The binder covered a surface of the mycobacterial nucleoid-associated protein YbaB made up of a β-strand, its flanking loops and an adjoining helical face. Binding was never measured; all structures and outcomes described here were computed.

Target sequence: MSSVHPEVQKAMDFADQVSERLMASLDEMRTYTAERLSEDREIAVKVDMNGELVDLWLKPGVLDRKSAAAIAKEISRLVAAANEDAAAAVARLYQETTADEPAADVDEAS

Starting minibinder, 65 residues: NRVIKIRDNDDDEVEEMEIENTEDYLIVRLKGKTADGEEVELEFRIGRDGKPATATVVARRRRAA

Backbone model:
């Protein structure tokens, strides 16, 4: 049970390592948020990696200073910008995941 | 659809906020007060994929004169 061939043990250790890395990546995706603040600092939004709105902040008094239509337009603008940030984060994670593919130039150096 | 409810009693103007994410819209329903104490309920619909954003007054409660 504890006495396995060294190559089998190395394969099991590698599988554990890959599993741990995958779980860390999934956790990062589940907890990621992107935030954007309006230029006048009165409206902020927070989106997740799926592009879904998870929080909205309105500065006290904004409902008296801005029309509902103006607020809606600004929310839309902020969400679009935050979604661009989230898309960049997803692309970075994808590159990081696929960067482990064996590259011939790396293996040939040894 | 995912609905997120946010209660924020640190802000005199915004009392409650509910966020609903759907296929076509990000919907924010907000209950708050104006400076003169009028209760308002607003719904913001933020369209996905370039659809326009709209705002609707869902309810308004004012003092009787």
């Amino acid at each position: 049970m504890s006495s396995v061939h060294p190559e089998v043990q190395k394969a099991m250790d590698f599988a554990d390592q890959v599993s741990e890395r995958l779980m860390a990546s999934l956790d990062e995706m589940r907890t990621y948020t992107a935030e954007r603040l309006s230029e006048d600092r009165e409206i902020a939004v927070k989106v997740d990696m799926n592009g879904e709105l998870v929080d909205l902040w309105l500065k006290p008094g904004v409902l008296d200073r801005k029309s509902a239509a103006a607020i809606a337009k600004e929310i839309s603008r902020l969400v679009a910008a935050a979604n661009e940030d989230a898309a960049a984060a997803v692309a970075r994670l994808y590159q990081e995941t696929t960067a482990d593919e064996p590259a011939a130039d790396v293996d040939e150096a040894s | 659809n995912r609905v997120i409810k946010i209660r924020d009693n640190d802000d005199d103007e915004v009392e409650e906020m509910e966020i609903e994410n759907t296929e076509d819209y990000l919907i924010v329903r907000l209950k708050g007060k104006t400076a003169d104490g009028e209760e308002v309920e607003l719904e913001f619909r933020i369209g996905r994929d370039g659809k326009p954003a709209t705002a609707t007054v869902v309810a308004r409660r004012r003092r009787a004169a």

Initially, binder residues I4, I6, M17, I19, N21 and V28 lay along target E52 to L56, and R2 formed a salt bridge with target E52. Binder D11, E13 and A35 met target P60, G61 and D64, while L26, L42, F44, I46, A53 and A55 covered the target's helical face from A68 to V79. All edits were made in the binder, with the starting design serving as the first lead.

In trial 1, E13V+I46Y severely undermined the predicted interaction. The binder could no longer be placed reliably. E13 had hydrogen-bonded to the backbone of target G61, and I46 had rested against target A72, I75 and S76. A valine side chain cannot make that bond, and tyrosine may have crowded the helix, but the effects were not separated.

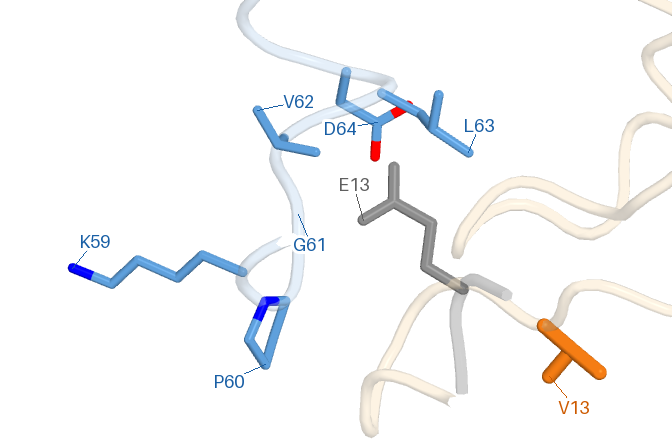
E13V beside target K59 to D64, with the old side chain in gray, the new one in orange and target residues in blue. The close-ups each come from a single predicted structure, whose polar contacts are dashed; the text counts only contacts that most of the models share.

Predicted affinity in trial 2 (N21M+F44Y) declined steeply from the current lead. No dependable binding mode emerged. Methionine lacks the amide with which N21 had bonded to the backbone of target L53, and tyrosine added a hydroxyl to a ring surrounded by nonpolar target A68, I71, A72 and I75. Either could have been costly.

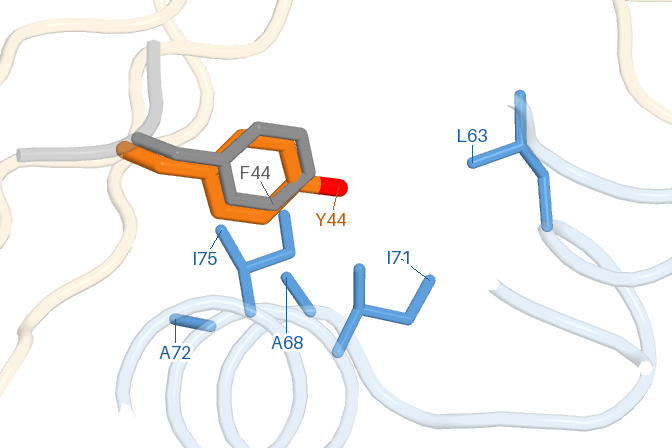
F44Y with target L63, A68, I71, A72 and I75.

The trial 3 variant, E13Q+L30A, showed a large loss in computed affinity. Its position on the target was uncertain. L30 had only grazed target L58 and L63, so alanine may have weakened the binder's own packing, although an effect of glutamine near target G61 could not be excluded.

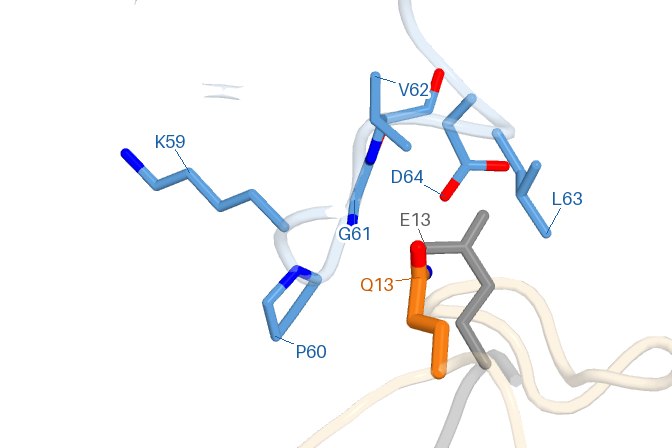
E13Q with target K59 to D64.

Trial 4 introduced E13V+A35R, and predicted affinity worsened. V13 lay against target P60 and L63 but lost the bond to G61, while R35 simply retained alanine's backbone hydrogen bond to target D64, with no salt bridge. Nonpolar contact apparently did not compensate for the missing bond. Because this complex remained defined, I46Y probably contributed to the heavier loss in trial 1.

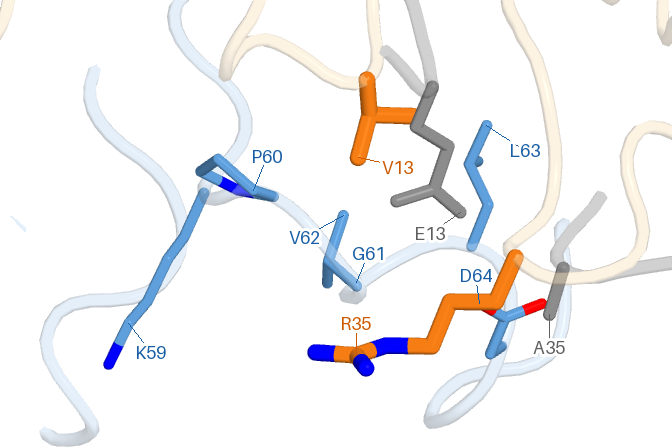
E13V and A35R with target K59 to D64.

With I19Y+I46F in trial 5, the modelled interaction was greatly weakened. No trustworthy arrangement of the two chains was found. Aromatic rings had replaced one isoleucine on target L53 and D55 and another on the target helix, suggesting that at least one site lacked room for them.

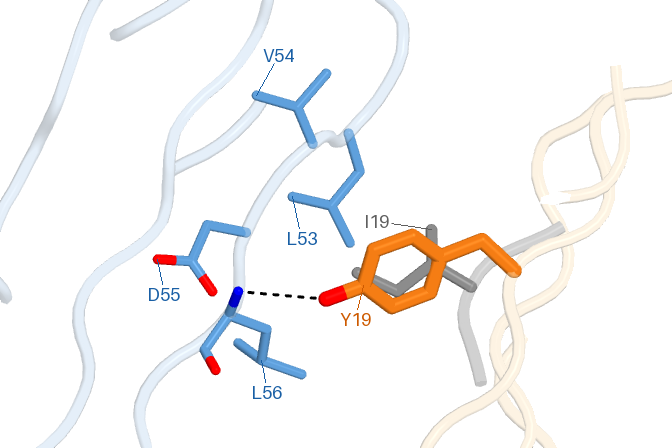
I19Y with target L53, V54, D55 and L56.

For trial 6 (N9S+K51S), expected affinity fell below that of the current lead. Neither position touched the target consistently before or after the edits, and binder E13 gained a contact with target P60. The contacts did not explain the decline.

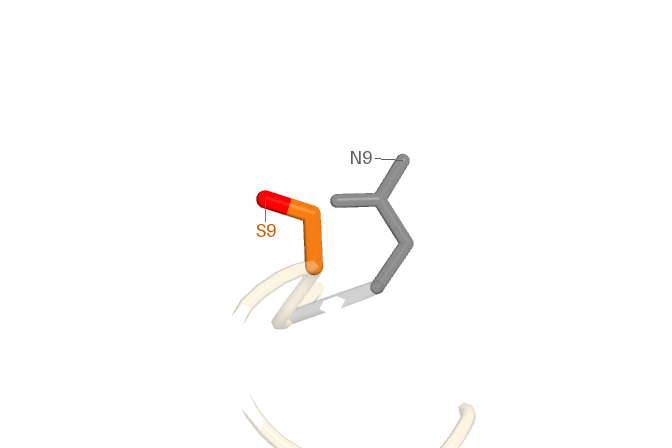
N9S, with no target residue near enough to be drawn.

Variant N21L+A35K, assessed in trial 7, lost much of its predicted affinity. The complex was too uncertain to yield new contacts. A35 had bonded to target D64 through its backbone, which lysine could also do, whereas leucine could not replace the polar link from N21 to target L53. That made N21L the likelier, though unproven, cause.

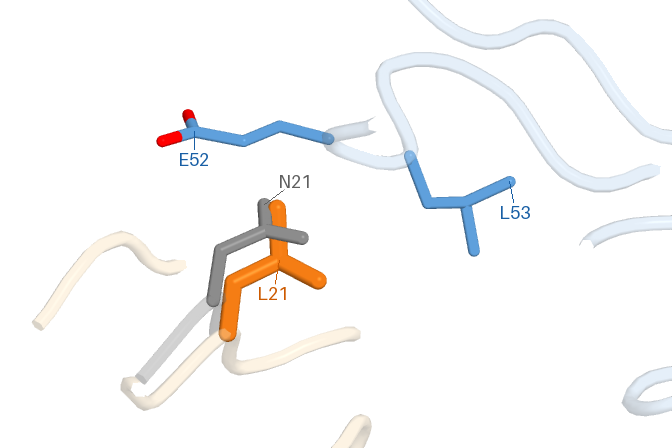
N21L with target E52 and L53.

Trial 8 tested N21Q+I46A, and computed affinity worsened sharply. The binder again had no well-defined placement. Glutamine kept the amide but extended it by one carbon, perhaps spoiling its alignment with the backbone of target L53, and alanine removed most of the side chain that had covered target A72, I75 and S76.

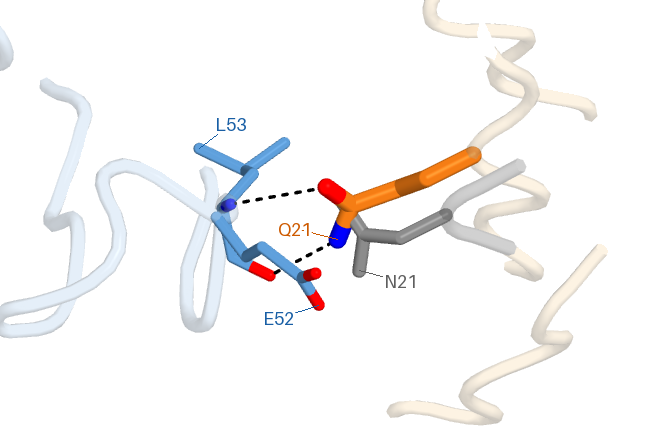
N21Q with target E52 and L53.

In trial 9, D11F+R48T strongly undermined the predicted interaction. D11 had leaned on target P60, and R48 had only brushed target G51 and E52. These modest contacts did not account for the loss of a reliable binding mode; since both residues lay in binder loops, altered loop shape was one possibility.

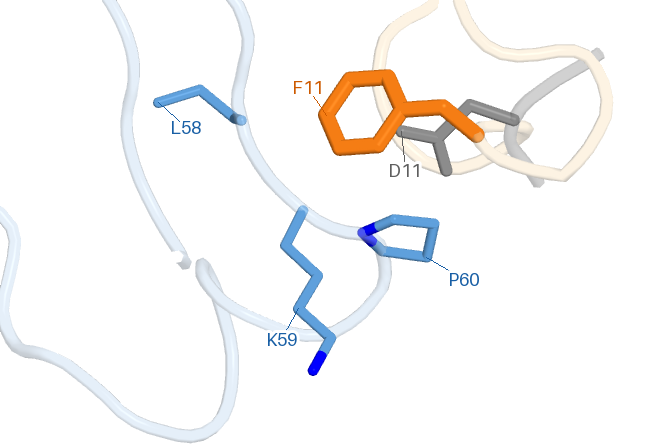
D11F with target L58, K59 and P60.

Predicted affinity in trial 10 (D8Q+A55G) improved over the current lead. Where D8 had made no lasting contact, Q8 lightly touched target L56 and W57. G55 exchanged alanine's packing on target A68 for glancing contacts with A68, A69 and A72, and binder E13 took over from D11 against target P60. A longer, neutral side chain may have suited the target strand, or glycine may have eased the fit against the helix. Both edits were carried forward.

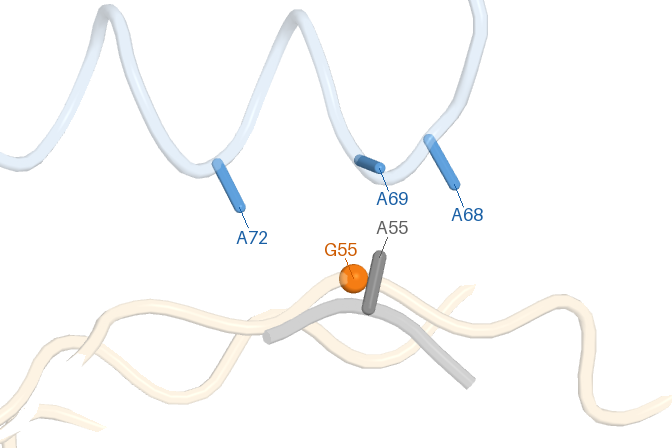
A55G with target A68, A69 and A72.

The trial 11 variant, D11W+R48S, showed a large loss in modelled affinity. W11 settled against target W57 and P60, but S48 gave up arginine's faint contacts with target G51 and E52, and binder L26 shifted from target V79 to L53. The added aromatic contact evidently did not secure a better overall fit. As in trial 9, the two loop positions changed together, so neither could be singled out.

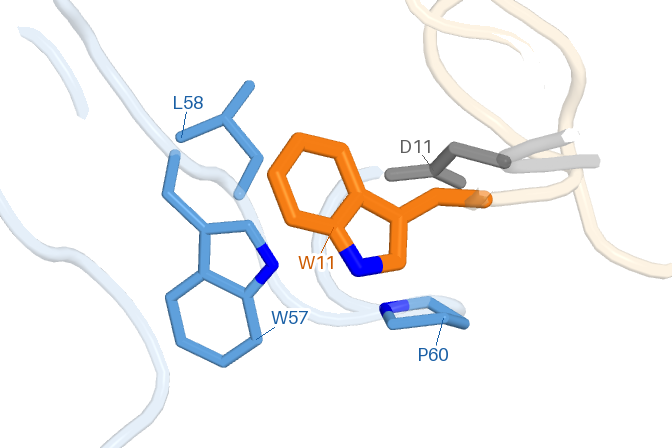
D11W with target W57, L58 and P60.

Trial 12 introduced E13Q+F44G, and expected affinity worsened greatly. Q13 kept the bond to target G61 and replaced a like-charge approach to target D64 with a hydrogen bond, which appeared favorable. G44, however, lost all of phenylalanine's contacts with target A68, I71, A72 and I75, and binder I46 and A53 also lost their packing on A72. New contacts from binder L30 and L42 did not make up the deficit. Removal of the ring was the more plausible cause.

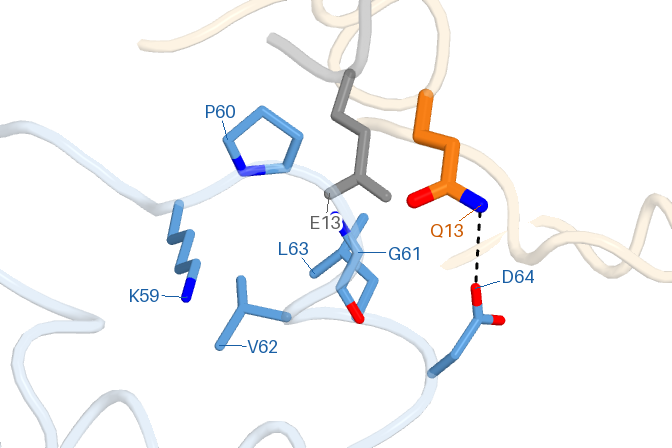
E13Q with target K59 to D64.

With E13Y+I19V in trial 13, the computed interaction was much weakened. Y13 still touched target G61 but no longer bonded to its backbone, and the shorter V19 retained target L53 while losing D55. Although binder L26 gained contact with target L53, the hold on both loop and strand appeared to have loosened.

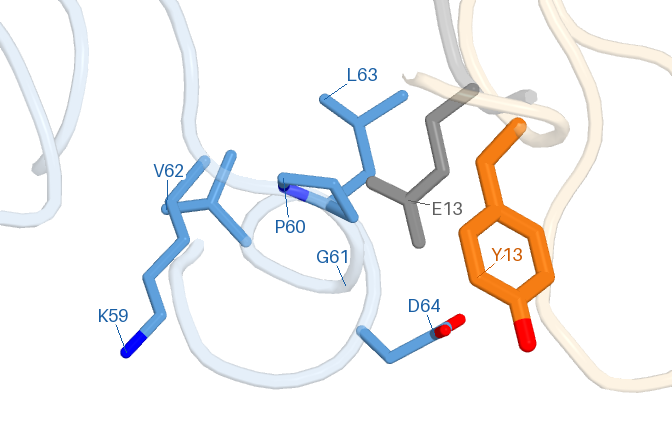
E13Y with target K59 to D64.

For trial 14 (N21Y+I46Y), predicted affinity dropped far below that of the current lead. The chains could not be positioned together with confidence. One tyrosine replaced the small amide bonded to target L53, and the other replaced an aliphatic group on target A72, I75 and S76. Excess bulk at either site would be consistent with the earlier trials.

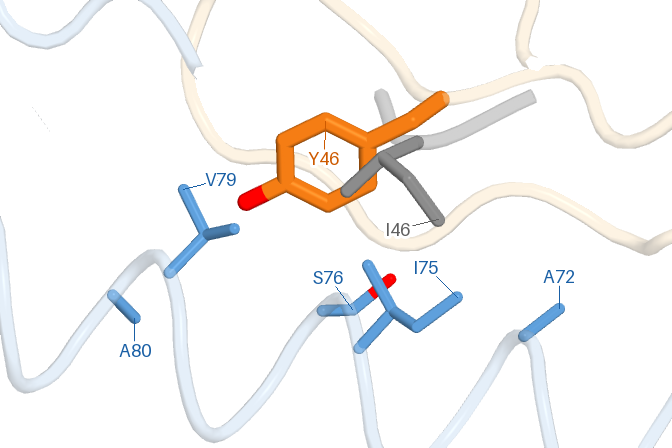
I46Y with target A72, I75, S76, V79 and A80.

Variant E15I+I46V, assessed in trial 15, gained predicted affinity. E15 had made no stable contact, whereas I15 packed against target L63, as binder L30 now did too. V46 kept target I75 and S76 but released A72. Binder D10 reached target P60, and E13 lost both its packing on target G61 and its close approach to the like-charged D64. A new hydrophobic cluster around L63 plausibly explained the gain, although valine may also have contributed. Both edits were carried forward.

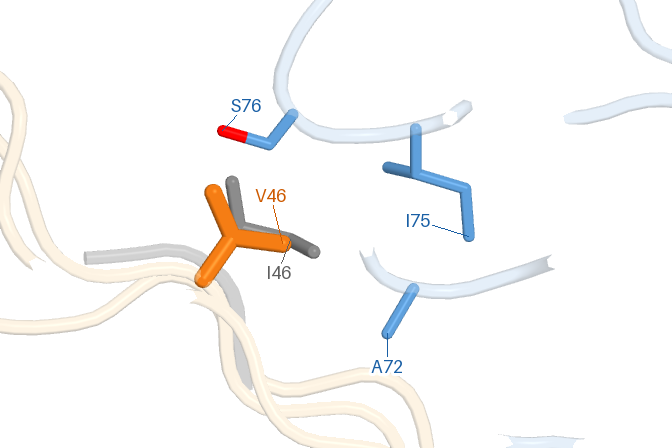
I46V with target A72, I75 and S76.

Trial 16 tested V28I+L42M, and modelled affinity was roughly maintained. I28 added target L53 and I75 to its contact with L56, and M42 added target L63 to A68, but binder V46 lost its packing on I75. The larger or longer side chains seemed to redistribute packing without a net benefit, and the edits were not kept.

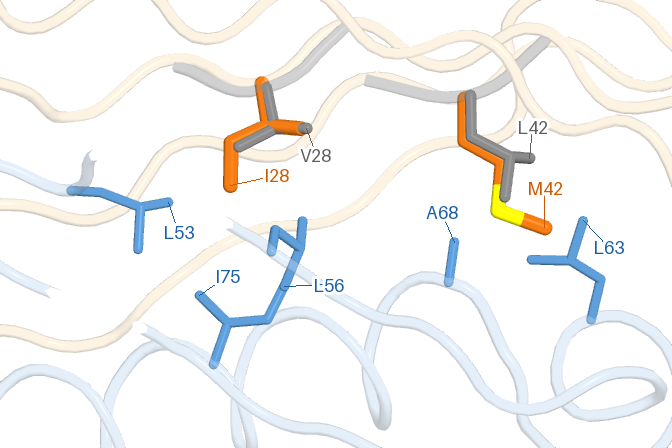
V28I and L42M with target L53, L56, L63, A68 and I75.

In trial 17, R48K+T56E severely undermined the predicted interaction. K48 skimmed target G51 and E52, as arginine had, and also N83, while E56 lost threonine's marginal contact with target A68. Binder V28 lost its packing on target L56, and binder L30 gained target L58. These small shifts did not readily explain so large a decline, and the current lead was retained.

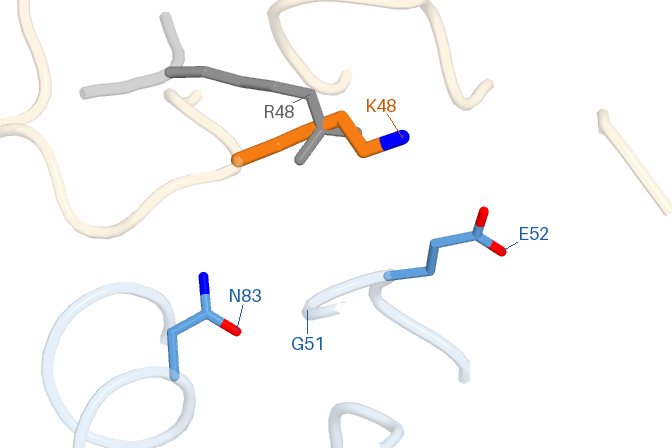
R48K with target G51, E52 and N83.

The best design overall came from trial 15 and carried D8Q+E15I+I46V+A55G. It was predicted to bind far better than the starting design, and its interface was modelled with confidence.

Final sequence: NRVIKIRQNDDDEVIEMEIENTEDYLIVRLKGKTADGEEVELEFRVGRDGKPATGTVVARRRRAA

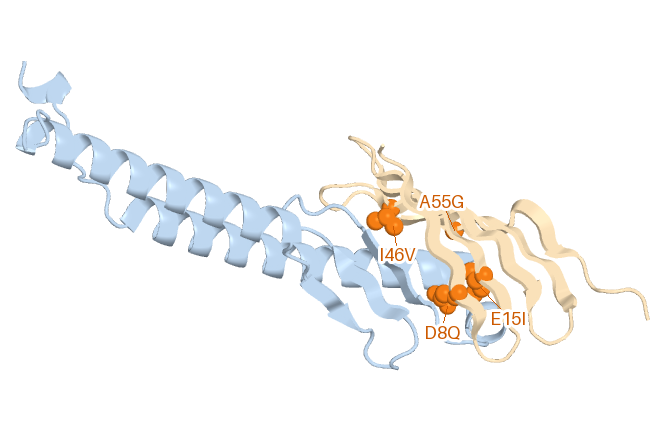
The final complex, with the target in pale blue, the binder in pale orange and side chains that differ from the start as orange spheres.

Taken together, the predictions favored a binder with closely fitted nonpolar side chains, flanked by hydrogen bonds to the target backbone. On the target's helical face, this meant phenylalanine at binder position 44 and a medium-sized, branched residue such as valine or isoleucine at 46, supported by L26, L42 and A53, with glycine accepted at 55. Target L63 was best served by aliphatic partners, binder I15 and L30, and target L53 to L56 by binder I4, I6, M17, I19 and V28. The favored polar anchors were binder N21, E13 and Q8, which in the final complex bonded to the backbones of target L53, G61 and L58, respectively; Q8 also lay against target W57.

The predictions disfavored designs with an aromatic residue or alanine at binder position 46, tyrosine or glycine at 44, or any of the tested replacements for D11, E13, I19, N21, A35 or R48. Because edits always came in pairs, these preferences remained inferences at the level of single positions. Extra contact alone did not ensure a predicted gain: the favored designs extended the interface while preserving the ring on the helix and the hydrogen bonds to the target backbone.